# Substitutions in a nanobody against a Herbaspirillum DUF1566 protein

The target is a DUF1566 domain-containing protein from Herbaspirillum, and the sequence used may be a single domain of it. The site spans strands and neighbouring loops, where aromatic side chains lie among acidic and basic ones.

Target sequence: MQTETTIEACGAKLTVSTEALFKAWLQQQFAPAVPVTHFGLPALAEGEVYAGVILTEDGRPSHHLVLLPGESEDINHADAIEWAKSISGELPTRNEQSLLFANAKKHFEQRAYWSQELHSEDGWAWCQYFSDGYQGYDRTSHALRARAVRRLPI

Starting binder, a nanobody (VHH) of 120 residues: QVQLQESGGGLVQAGGSLRLSCAASGSILSIPNVDWDRQAPGKQRELVATIPLLEPTKYADSVKGRFTISRDNAKNTVYLQMNSLKPEDTAVYYCNAYGPFESVPFSDYWGQGTQVTVSS

Residues are numbered sequentially along each chain, without an antibody scheme. All structures and outcomes here are computed, and none has been confirmed by experiment.

In the starting model, the binder's CDR1 loop meets target R139 and H142, CDR2 lies against target R111, A112 and Y129, and CDR3 covers the area around target W124 and Y137. Each step makes one or more substitutions in the parent sequence, meaning the best design so far.

Step 1. D35R replaces a CDR1 aspartate that forms a salt bridge with target R139 and both touches and hydrogen-bonds to target H142. Modelled in complex with the target, the variant is seemingly a far weaker binder, and it is dropped. No reliable pose emerges, but the likely trouble is that an attraction to target R139 becomes a repulsion between two arginines.

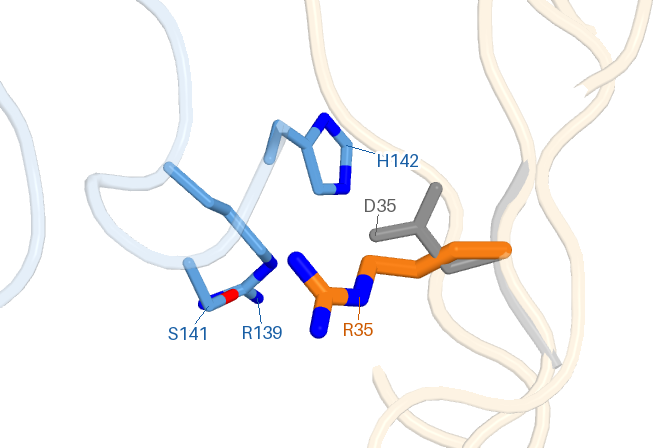
D35R laid onto the parent's pose near target R139, S141 and H142, with the old side chain gray, the new one orange and target residues blue. Each close-up shows one of several predicted models, with close polar atoms joined by dashes; the text follows the consensus of the predictions, so the two can differ.

Step 2. D35L+F101L+D108K changes the same aspartate and two CDR3 residues: F101, which rests on target Y129 and Y134, and D108, which lies against target W124. The combination is expected to weaken binding greatly and is not kept. The binder cannot be placed with confidence. Losing the acid at 35 again is a plausible cause, though the other substitutions may contribute.

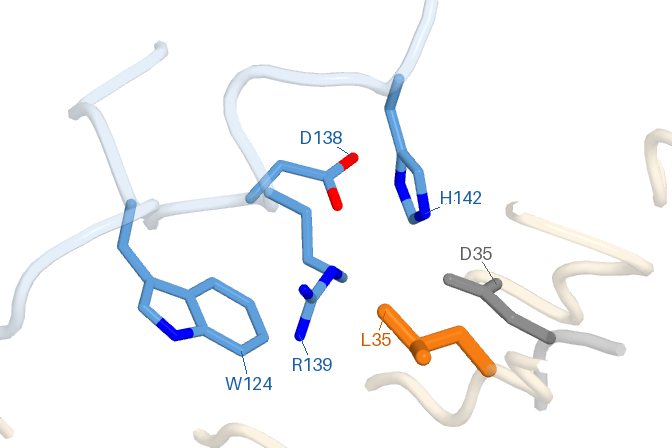
D35L with target W124, D138, R139 and H142.

Step 3. G99Q gives a side chain to a CDR3 glycine that has no consistent target contact. The thing to know about G99Q is that it greatly strengthens the predicted interaction, so it enters the parent sequence. The backbones of binder Q99 and P100 now hydrogen-bond to target Y137, while binder E102 lies on target W126 and pairs its backbone with that of target Q135. Glycine is unusually flexible, and replacing it probably helps the loop settle along this target strand.

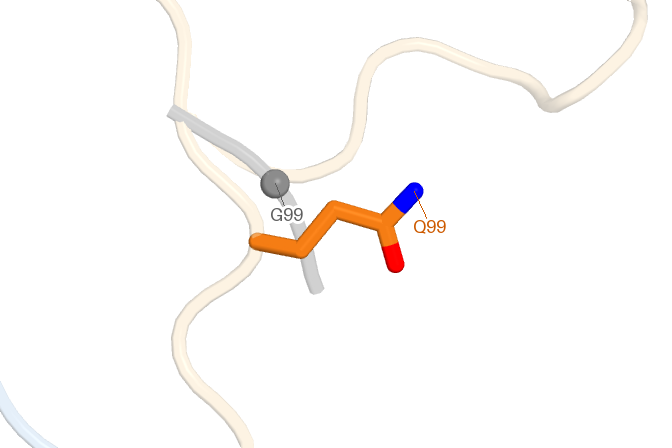
G99Q, with no target residue near enough to be drawn.

Step 4. V104D+F106L+D108W alters CDR3, where V104 grazes target Y137, F106 nestles among target H119, E121, W124 and Y137, and D108 touches target W124. The prediction is that this may make the binder far less potent, and the parent sequence stays. Binder D104 has no stable partner, L106 no longer reaches target W124, and W108 meets target E121 and W124. Binder N96 and W110 also lose hold of target R139. Poorer packing and a shifted loop could both contribute.

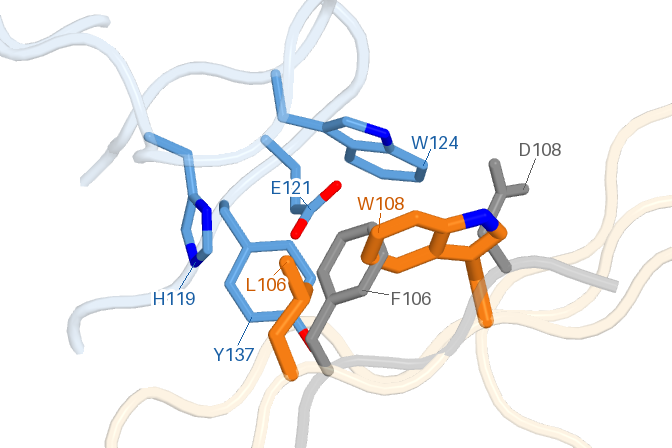
F106L+D108W with target H119, E121, W124 and Y137.

Step 5. P52Y replaces a CDR2 proline that makes no lasting contact with the target. For this variant the predicted strength of binding grows, and Y52 is carried forward. The tyrosine lies against target D138 and hydrogen-bonds to target D138 and H142. Its ring apparently spans a gap that proline cannot, delivering a hydroxyl able both to donate and to accept hydrogen bonds.

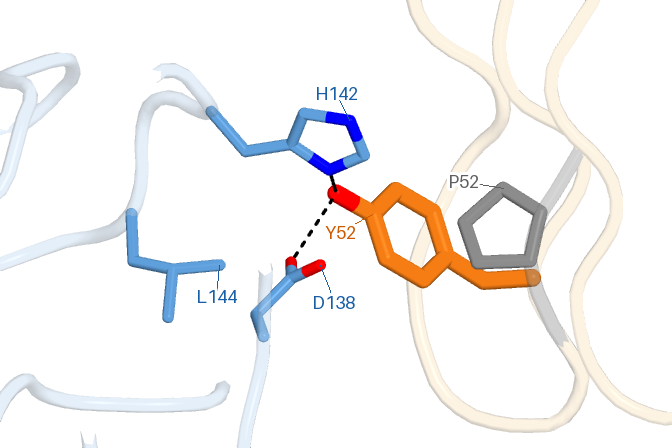
P52Y with target D138, H142 and L144.

Step 6. Y52H+E55L+P56V changes that tyrosine and two CDR2 neighbours. Both E55 and P56 touch target R111, and E55 also contacts target A112 and bonds to its backbone. The variant is predicted to be a far weaker binder than the parent sequence and is discarded. None of the new residues holds a steady contact, and binder L54 leaves target Y129. Much of CDR2 seems to disengage, though no single substitution can be blamed.

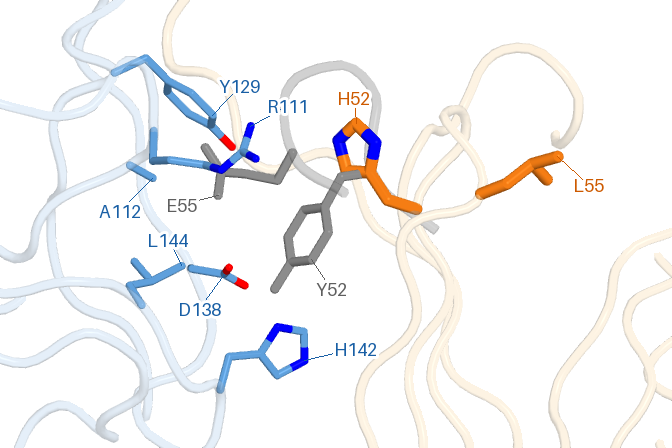
Y52H+E55L with target R111, A112, Y129, D138 and H142.

Step 7. K58E+Y98W+D108L replaces CDR2 K58, which bonds to the backbone of target A143, and two CDR3 residues that touch target W124. Of these, Y98 also contacts target H142 and hydrogen-bonds to target D138. In the model this variant appears to bind far more weakly, so it is dropped. Without a trustworthy pose, the charge reversal, the lost hydroxyl and the lost acid all remain possible causes.

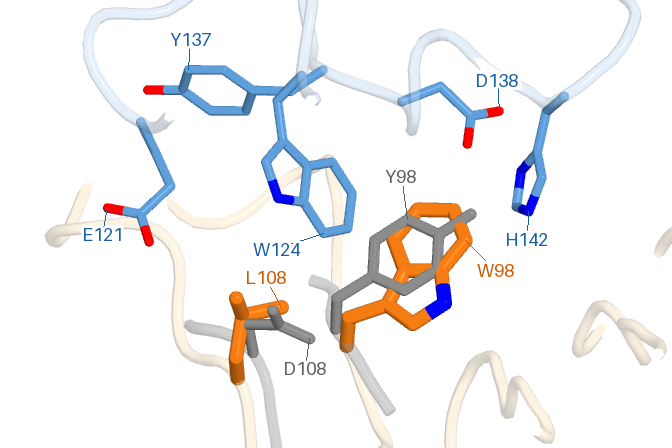
Y98W+D108L with target E121, W124, Y137, D138 and H142.

Step 8. P100Y replaces the CDR3 proline whose backbone pairs with that of target Y137. It is expected to weaken binding, and the proline stays. Binder Y100 lies against target Y129 and Y134, but the backbone bond disappears and binder F101 shifts from target Y129 to Y134. The new ring contacts probably fail to repay that disturbance.

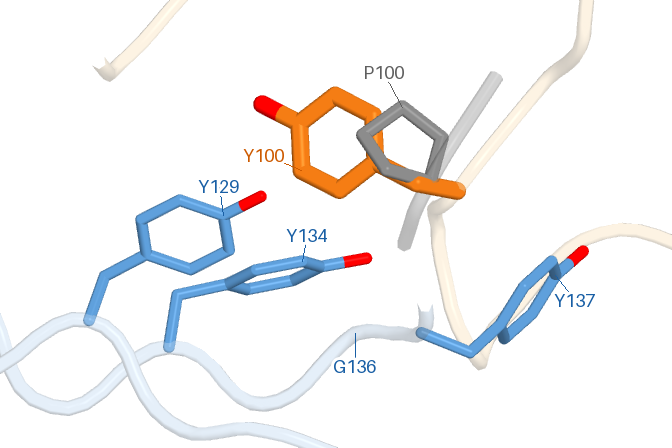
P100Y with target Y129, Y134, G136 and Y137.

Step 9. I28P changes a CDR1 isoleucine with no regular partner on the target. It leaves the computed interaction essentially alone and is not adopted. Proline finds no partner either, which suggests that this position contributes little to the interface.

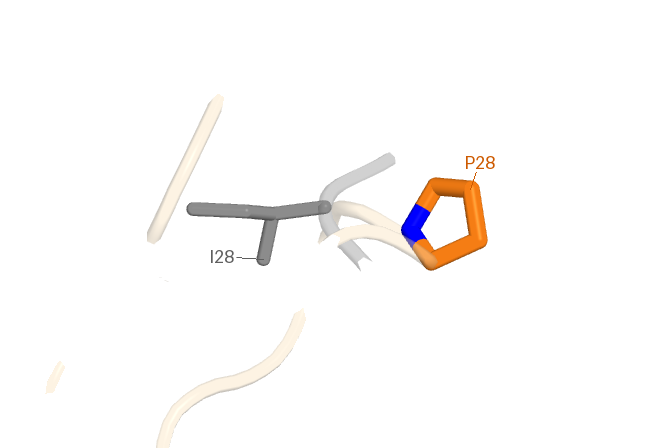
I28P, with no target residue close enough to show.

Step 10. T57D puts an acid in place of a CDR2 threonine that has no stable target contact. By prediction, it may leave the binder about as potent as the parent sequence, which is retained. D57 likewise engages nothing. Although its neighbours in the chain reach the target, this side chain apparently lacks a nearby partner for its charge.

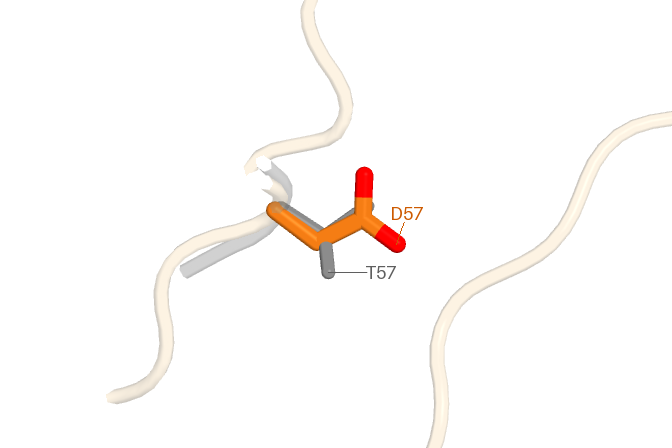
T57D, with no target residue within drawing distance.

Step 11. Q99W+P100Y+D108W places three aromatics in CDR3. In the parent sequence, Q99 bonds to target Y137 through both backbone and side chain, P100 does so through its backbone, and D108 touches target W124. The modelled strength of binding shrinks, and the set is rejected. W99 keeps only its backbone bond, Y100 trades its bond for contact with target Y129, and W108 meets target W124 and R139 as binder W110 loses the latter. P100Y is unfavorable alone and may explain much of this.

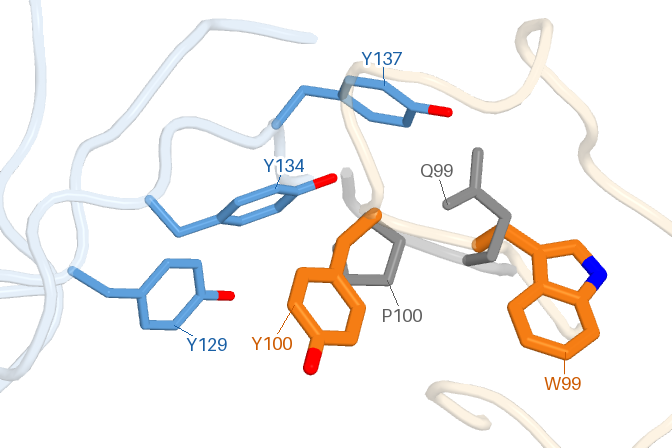
Q99W+P100Y with target Y129, Y134 and Y137.

Step 12. K58V+Q99K+F101Y changes the residues that bond to target A143, bond to target Y137 and rest on target Y129, respectively. This variant is computed to be a much weaker binder than the parent sequence and is not kept. V58 loses contact, K99 retains only the backbone bond, and Y101 moves to target Y134. These changes seemingly outweigh a salt bridge gained between binder E55 and target R111, though their shares cannot be separated.

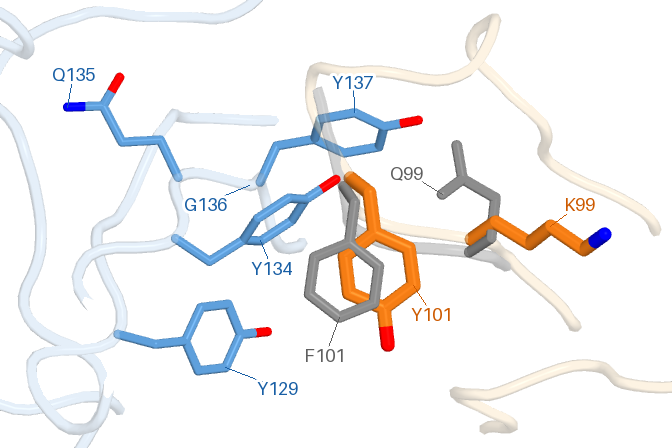
Q99K+F101Y with target Y129, Y134, Q135, G136 and Y137.

Step 13. Y52S+Q99L+V104A replaces the tyrosine bonded to target D138 and H142, the glutamine bonded to target Y137, and a valine that brushes that same residue. Modelled with the target, the variant seems a weaker binder and is set aside. S52 makes no steady contact, L99 keeps just the backbone bond, and A104 still brushes target Y137. The lost side-chain hydrogen bonds are the likely cost: serine has a hydroxyl but lacks tyrosine's reach.

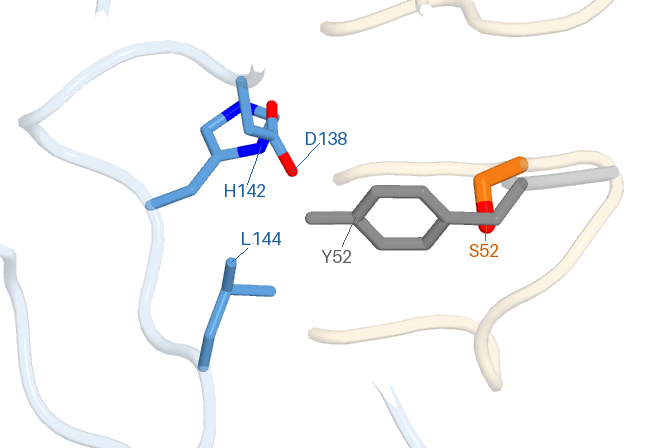
Y52S with target D138, H142 and L144.

Step 14. Y98N replaces the CDR3 tyrosine that lies against target W124 and H142 and hydrogen-bonds to target D138. It is expected to weaken binding sharply, so Y98 remains. Asparagine keeps only the contact with target W124, binder N96 loses its bond to target R139, and nearby CDR3 contacts rearrange. The tyrosine's ring and hydroxyl probably anchor this whole part of the loop.

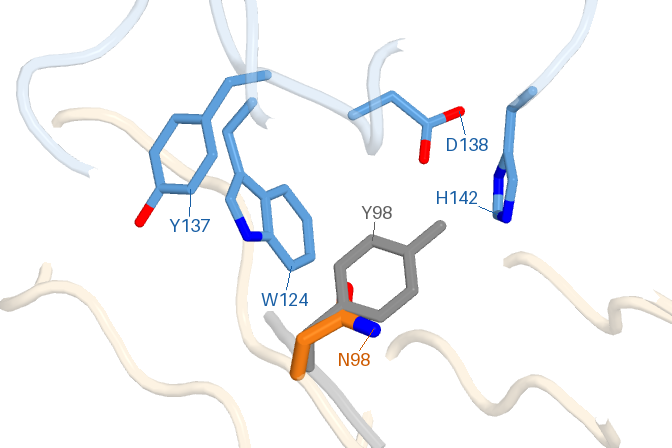
Y98N with target W124, Y137, D138 and H142.

Step 15. P56R replaces the CDR2 proline that rests against target R111. The substitution greatly weakens the predicted interaction and is discarded. Binder R56 brings its positive charge close to target R111, while binder E55 loses its contact there and its bond to target A112, and binder L54 leaves target Y129. Repulsion, perhaps with the loss of proline's rigidity, seems to dislodge the neighbours too.

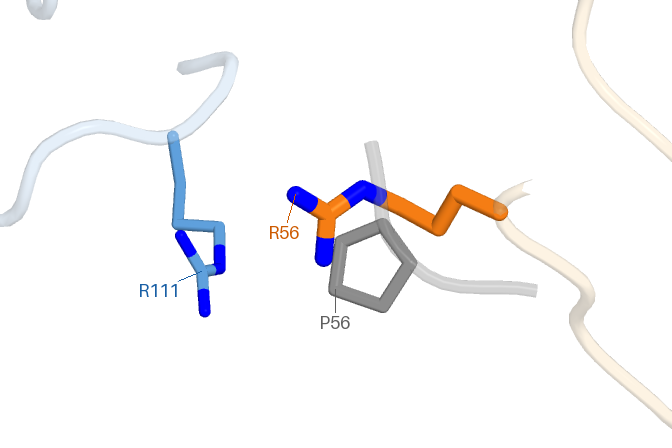
P56R with target R111.

Step 16. P32L+L54K+S107A makes a substitution in each CDR. P32 has no consistent contact, L54 lies on target Y129, and S107 only skims target Y137. The model suggests that the set may render the binder more potent, and all three join the parent sequence. K54 still lies on target Y129 and adds a salt bridge to target D132, while contacts at 32 and 107 are unchanged. Lysine's hydrocarbon stem and charged tip plausibly suit this spot, but its effect is not isolated.

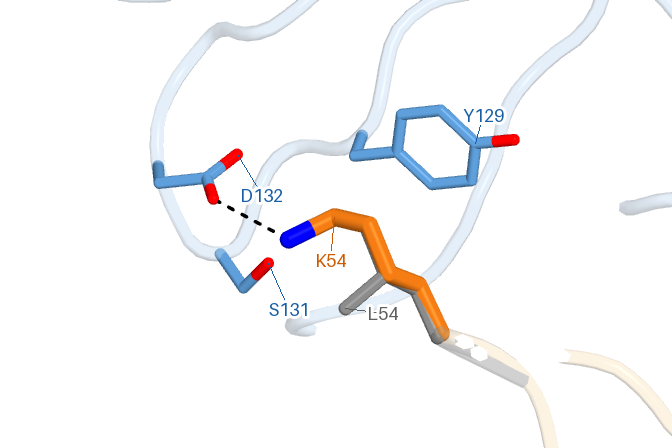
L54K with target Y129, S131 and D132.

Step 17. P100F replaces the proline whose backbone pairs with target Y137. The predicted strength of binding persists at about the same level, and the parent sequence is unchanged. F100 keeps the pairing, although binder Q99 loses its backbone bond and binder F101 leaves target Y129. Set beside P100Y, this suggests that the backbone bond at 100 matters more than side-chain size.

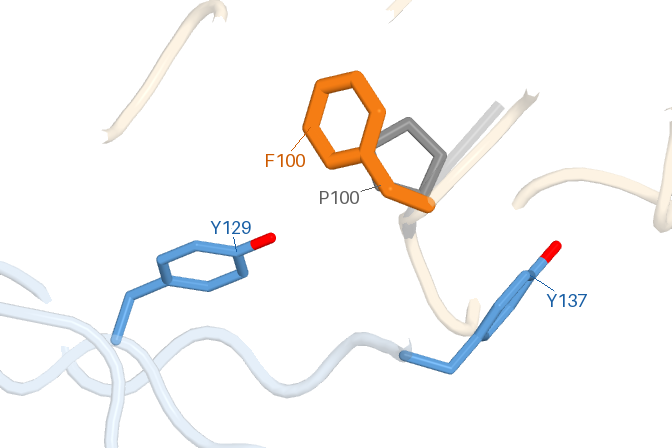
P100F with target Y129 and Y137.

The best design overall carries P32L+P52Y+L54K+G99Q+S107A. It has a confidently modelled interface and is predicted to bind far better than the starting nanobody.

Final sequence: QVQLQESGGGLVQAGGSLRLSCAASGSILSILNVDWDRQAPGKQRELVATIYLKEPTKYADSVKGRFTISRDNAKNTVYLQMNSLKPEDTAVYYCNAYQPFESVPFADYWGQGTQVTVSS

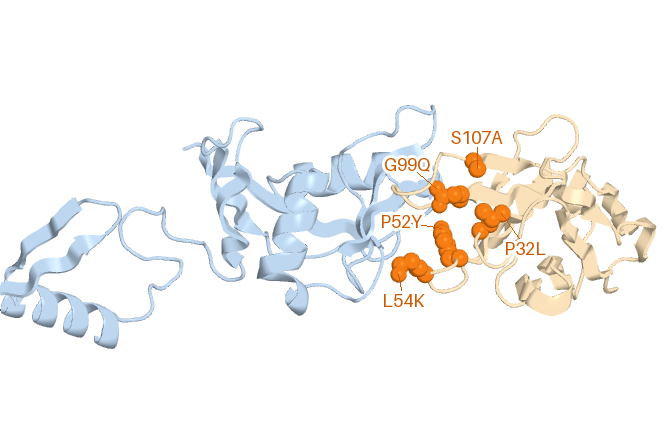
The whole final complex, with the target pale blue, the binder pale orange and the side chains that differ from the start as orange spheres.

Against this target, the predictions favor a binder that meets target D138, R139 and H142 with an acid at 35 and tyrosines at 52 and 98, supported by N96. In CDR3 they favor glutamine over glycine at 99, with the backbone at 100 and 102 paired to target Y137 and Q135. Binder F106 and D108 cover target W124, and D108 also forms a salt bridge with target R139 in the final model, although neither position is tested alone.

In CDR2, the predictions favor E55 and P56 against target R111, with lysines at 54 and 58 facing target D132 and D74. Of these four, only 56 is tested singly. Binder positions 28 and 57 appear indifferent to the substitutions tried. The changes to avoid are a positive charge at 35 or 56, where the target presents arginines, short side chains at 52 or 98, and added aromatic bulk that comes at the cost of CDR3's backbone pairing.